# Side-chain preferences of a minibinder against the Vibrio protein DLR70_12980

An arginine projects from a strand of the target, the Vibrio UPF0231 protein DLR70_12980, placing a positive charge in a site that also includes a leucine-bearing loop and many acidic side chains. The binder facing this surface is a 66-residue minibinder with two helices. Nothing here has been measured: the structures and the effects on binding are all computed predictions.

Target sequence: MEFEFIKNTLLGEYAVRCNMEHQIVGRWLQEEIGQDLDKLNQVLVLIDKAEQSPAQEFLWTGREISLLVQGDEITVQDNALAYESEHELETDFALYDSESIAACGREDFVALLTQWQSFIQNQGRL

Starting binder sequence: PNEPEEAVLEQEIMVAILRKRVAMLAEKVKKDPGSENLQKKYDHFAVRYARYVVKLKMLQAALAAQ

In the starting model, binder helix 1 passes the strand arginine, target R17, while helix 2 runs from target Y83 to the loop carrying target L10 and L11. Each candidate makes one substitution in the template, meaning the best design so far, and is compared with it.

## 1. E6->Q

The E6->Q variant's predicted affinity for the target is maintained. Binder E6, on helix 1, forms a salt bridge with target R17, whereas the neutral glutamine only grazes that residue. The ion pair therefore seems to contribute little, and the template keeps its glutamate.

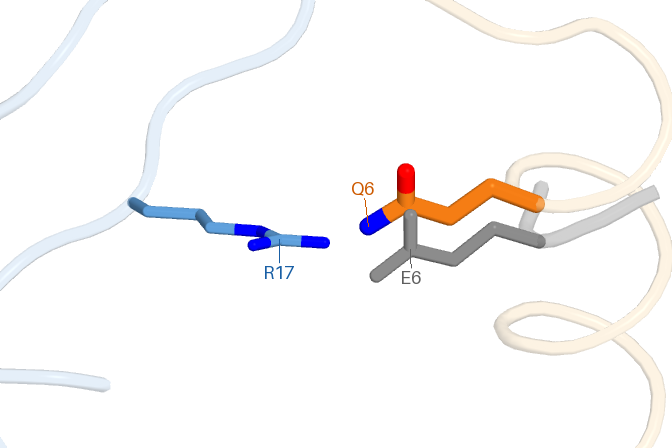
E6->Q beside target R17, with the old side chain in gray, the new one in orange and the target's residues in blue. Dashes in these pictures mark polar contacts in a single prediction; the description keeps to bonds found in a majority of the models.

## 2. R48->Y

Modelled binding by the R48->Y variant trails far behind that of the template. Binder R48, on helix 2, lies close to the like-charged target R27 but forms salt bridges with target E64 and D78. With tyrosine, the binder cannot be placed reliably. A neutral ring presumably fails to satisfy these carboxylates, and R48 is retained.

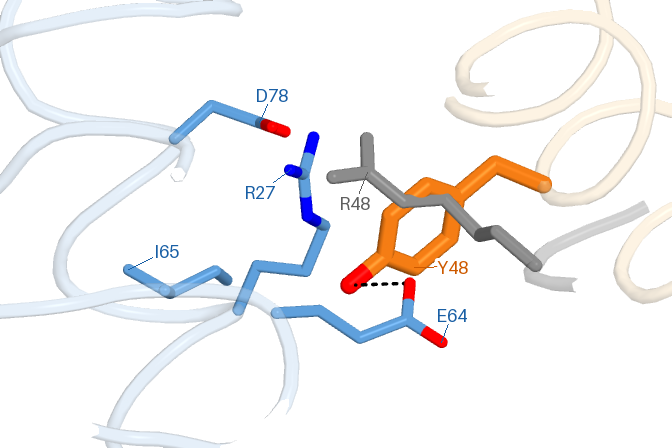
R48->Y with target R27, E64, I65 and D78.

## 3. Y52->R

Here Y52->R lowers predicted binding. Binder Y52, a turn further along helix 2, rests against target E31 and hydrogen-bonds to it. Arginine could in principle pair with that glutamate, but the variant has no dependable pose from which to read new contacts. The tyrosine stays.

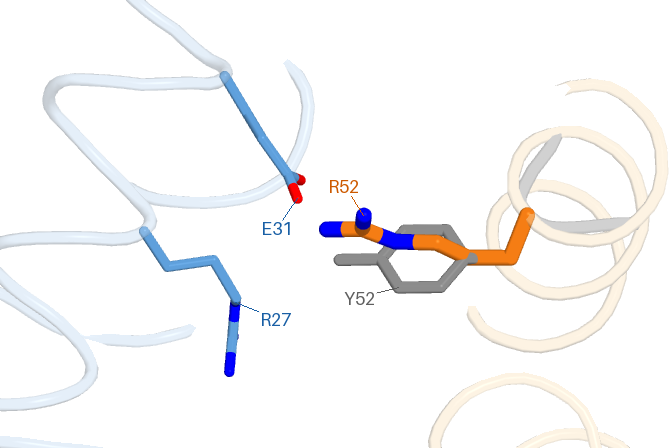
Y52->R, overlaid on the earlier design's pose, with target R27 and E31.

## 4. F45->G

The model suggests that F45->G leaves affinity for the target much lower than before. Binder F45, on helix 2, covers the small hydrophobic target A80, and the glycine variant's placement is uncertain. Glycine both removes the ring and tends to destabilize helices, so either effect could be responsible. The substitution is dropped.

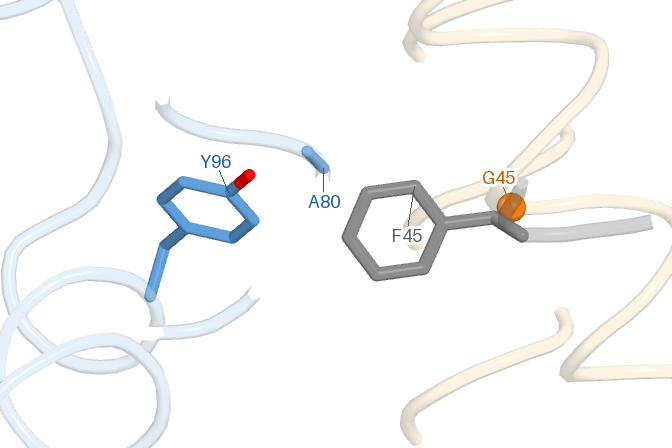
F45->G with target A80 and Y96.

## 5. A7->F

If A7->F is applied to the binder, binding is expected to go up. Binder A7, on helix 1, scarcely reaches target N8 and L10, whereas phenylalanine settles against N8. The larger side chain probably fills space that a methyl group leaves open, burying more of the target's strand. This candidate becomes the template.

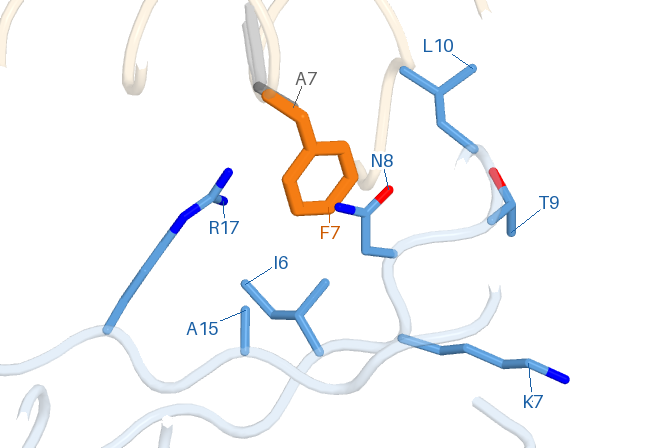
A7->F with target I6, K7, N8, T9, L10, A15 and R17.

## 6. K41->Q

When K41->Q is introduced, the complex is predicted to be about as tight as before. Binder K41, on helix 2, leans on target Y83 and forms salt bridges with target E84 and D92. Glutamine keeps the Y83 contact and hydrogen-bonds to target E88, while binder N37 gains a hydrogen bond to the backbone of target E84. These polar contacts may offset the lost ion pairs. The template is unchanged.

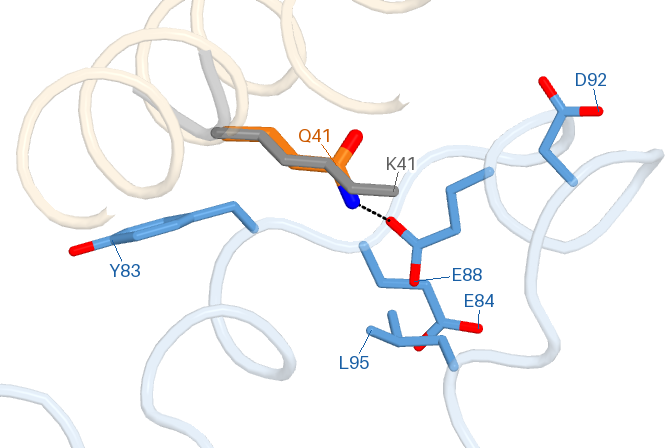
K41->Q with target Y83, E84, E88, D92 and L95.

## 7. Q66->L

The Q66->L variant's computed affinity for the target is essentially maintained. Glutamine and leucine both lie against target L10 from the binder's C-terminal loop. Leucine is the closer chemical match, but a chain end may be too mobile to profit from it. Q66 remains.

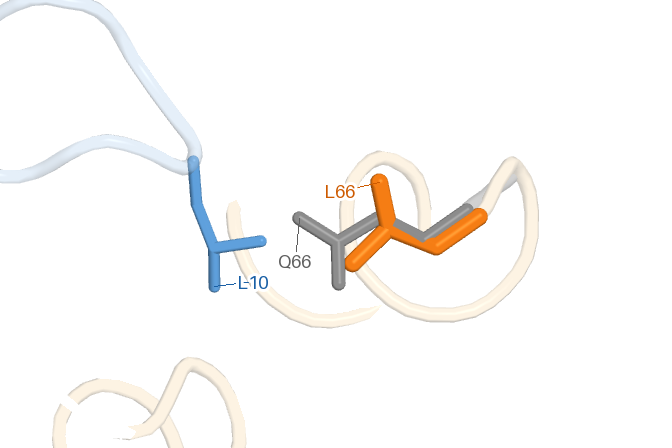
Q66->L beside target L10.

## 8. M14->E

Predicted binding by the M14->E variant surpasses that of the template. Binder M14, on helix 1, has no consistent partner on the target, whereas glutamate forms a salt bridge with target R27. The gain plausibly comes from this pairing, which may also ease the repulsion between target R27 and binder R48. E14 is carried forward alongside F7.

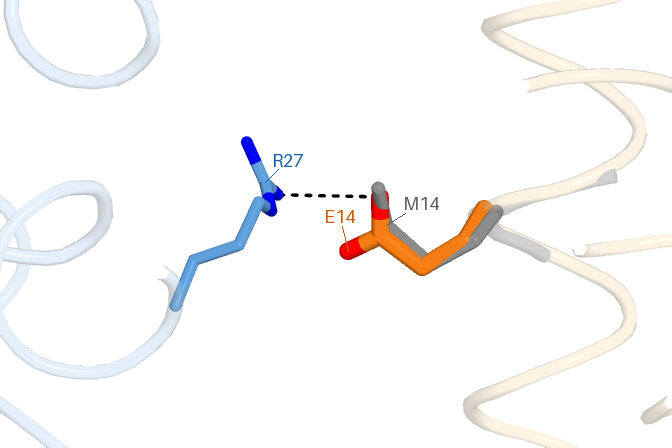
M14->E beside target R27.

## 9. N2->T

Here N2->T keeps modelled binding steady. In the current template, N2 of the binder's N-terminal loop hydrogen-bonds to target R17. Threonine preserves that bond and also rests against the arginine, apparently to little effect. The substitution is not adopted.

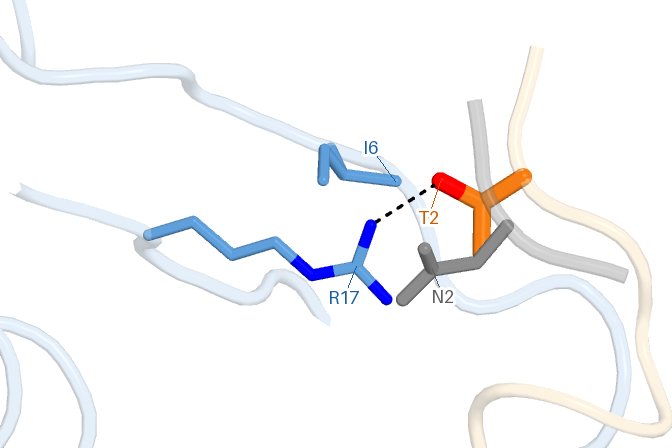
N2->T with target I6 and R17.

## 10. E10->Q

The model suggests that E10->Q leaves affinity for the target about where it was. On helix 1, the salt bridge from binder E10 to target R17 becomes a hydrogen bond, and binder Q66 loses its contact with target L10. A neutral acceptor thus appears to serve the arginine about as well as a carboxylate. The template keeps E10.

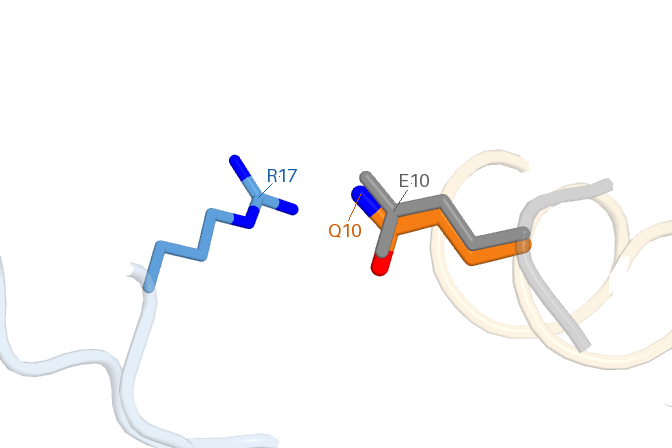
E10->Q beside target R17.

## 11. E6->R

If E6->R is applied to the binder, binding is predicted to go up. In this template, binder E6 only brushes target R17. Arginine lies against it despite their shared charge, an arrangement that flat guanidinium groups can tolerate when acids are nearby. Binder E3 also gains a salt bridge with target R17, and binder F7 reaches target A15. Together these contacts probably outweigh the repulsion, and R6 joins F7 and E14 in the template.

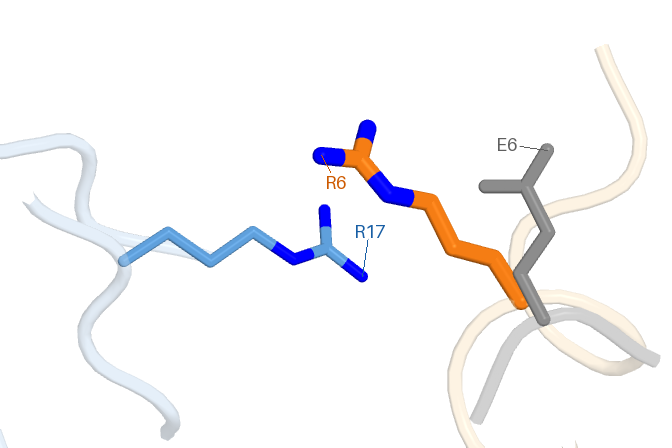
E6->R beside target R17.

## 12. H44->K

When H44->K is introduced, the modelled complex is much weaker. Binder H44, on helix 2, nestles among target E64, N79 and A80 and hydrogen-bonds to target D78. Lysine keeps only A80 of these partners and adds target Y83.

Elsewhere, binder F7 leaves target K7, and the salt bridges from binder E14 and R21 to target R27 and E99, respectively, disappear, although binder K55 gains one with target E31. The histidine's compact ring may help seat the whole binder in a way that a flexible cation cannot. H44 is retained.

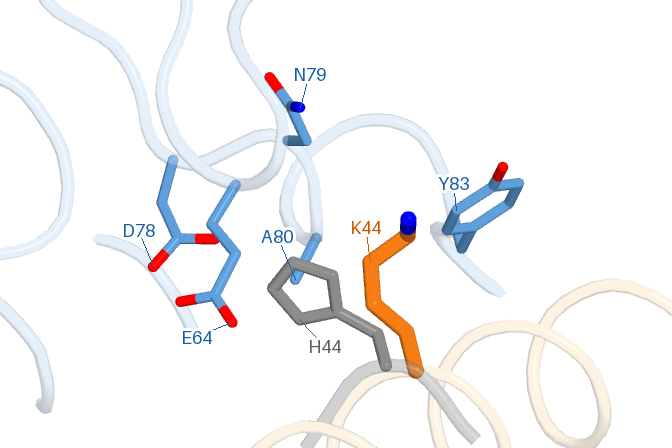
H44->K with target E64, D78, N79, A80 and Y83.

## 13. Y52->R

On the template that now carries R6, F7 and E14, the Y52->R variant's predicted affinity decreases sharply. The tyrosine's packing and hydrogen bond with target E31 give way to a salt bridge from arginine to target E64. Binder K55 picks up target E31, binder A62 meets target L11, and binder F7 slips from target I6, K7 and N8 to T9.

Since arginine fares worse on both templates, the ring and hydroxyl seem to suit this position better than a positive charge does. Y52 again stays.

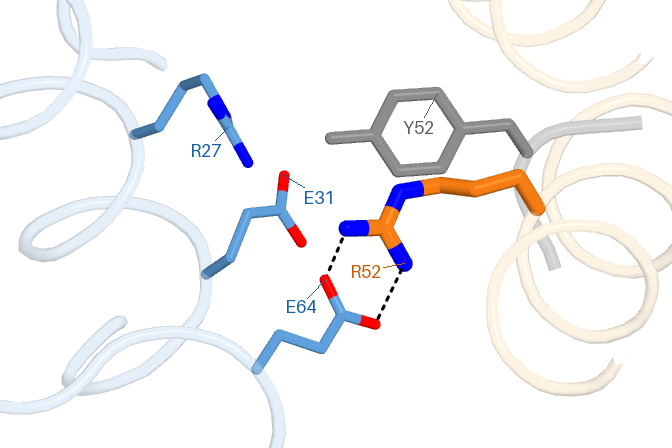
Y52->R with target R27, E31 and E64.

## 14. K55->F

Computed binding by the K55->F variant falls far short of the template's. Binder K55, on helix 2, lies along target L11 and forms a salt bridge with target E13. The variant yields no trustworthy bound arrangement. Phenylalanine could supply hydrophobic contact but has no charge to offer the glutamate, which may explain the loss. The lysine is kept.

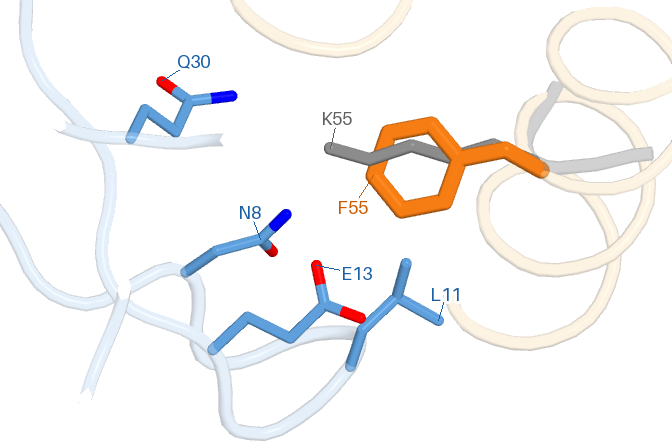
K55->F, overlaid on the earlier design's pose, with target N8, L11, E13 and Q30.

## 15. R6->S

Here R6->S lowers predicted binding. Serine hydrogen-bonds to target R17 where binder R6 lay against it. Binder E3 loses its salt bridge to the same residue, and binder F7 withdraws from target K7 and A15. Relief of the like-charge contact apparently does not repay these losses, which supports the view that R6 helps organize its neighbours. R6 remains in the template.

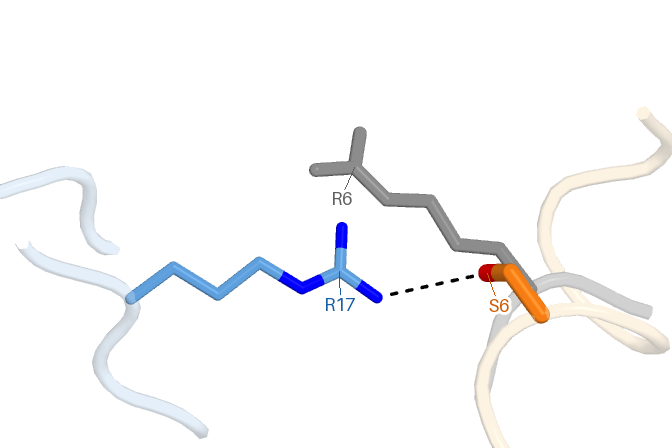
R6->S beside target R17.

## 16. E10->K

The model suggests that E10->K leaves affinity for the target lower than before. The salt bridge from binder E10 to target R17 is lost, and lysine finds no lasting partner. Binder R6 also parts from target R17, while binder E14 and R21 lose their bridges to target R27 and E99. Because glutamine is tolerated here, the likely problem is that a cation replaces a hydrogen-bond acceptor beside the target's arginine. The substitution is dropped.

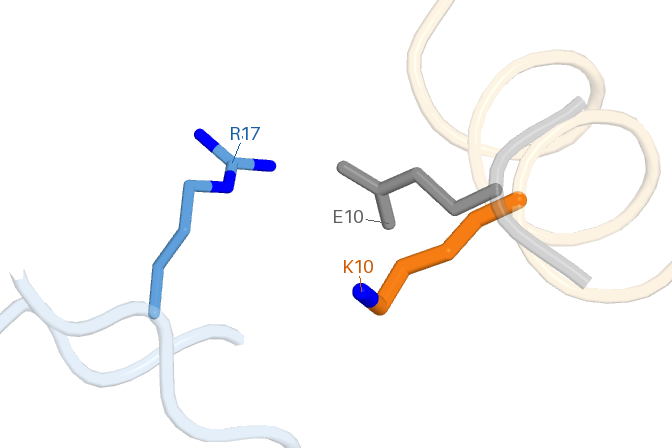
E10->K beside target R17.

## The resulting design and the target's preferences

The best design in the series is candidate 11, which combines E6->R, A7->F and M14->E. It is predicted to bind far better than the starting design, and its interface is modelled with confidence.

Final binder sequence: PNEPERFVLEQEIEVAILRKRVAMLAEKVKKDPGSENLQKKYDHFAVRYARYVVKLKMLQAALAAQ

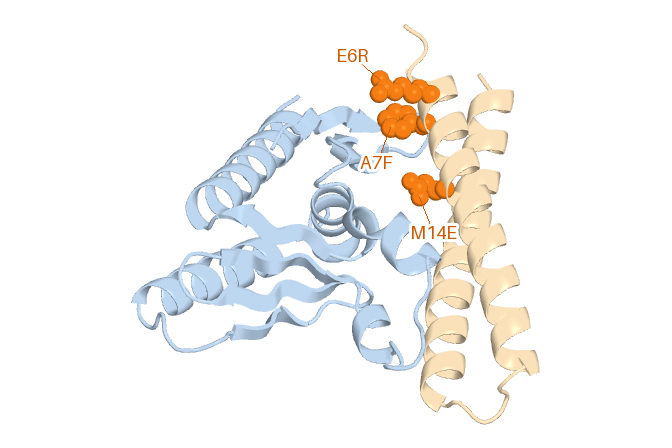
The whole final complex, with the target in pale blue, the binder in pale orange and the side chains that differ from the start as orange spheres.

The predictions favor an interface anchored on binder helix 2. They call for histidine at 44 to hydrogen-bond with target D78, a bulky hydrophobic residue at 45 over target A80, arginine at 48 for target E64 and D78, tyrosine at 52 against target E31, and lysine at 55 spanning target L11 and E13. The replacements to avoid are lysine at 44, glycine at 45, tyrosine at 48, arginine at 52 and phenylalanine at 55; gentler changes at these positions remain untested. Nearby acids on the target are not in themselves a reason to add positive charge.

On binder helix 1, the predictions favor an aromatic ring at 7 against the strand around target N8, and an acid at 14 facing target R27. Target R17 is best served by an acceptor at binder position 10, glutamate or glutamine rather than lysine, and by arginine at 6, whose packing comes with a salt bridge from binder E3. Binder positions 2, 41 and 66 tolerate the substitutions tried, with no predicted gain.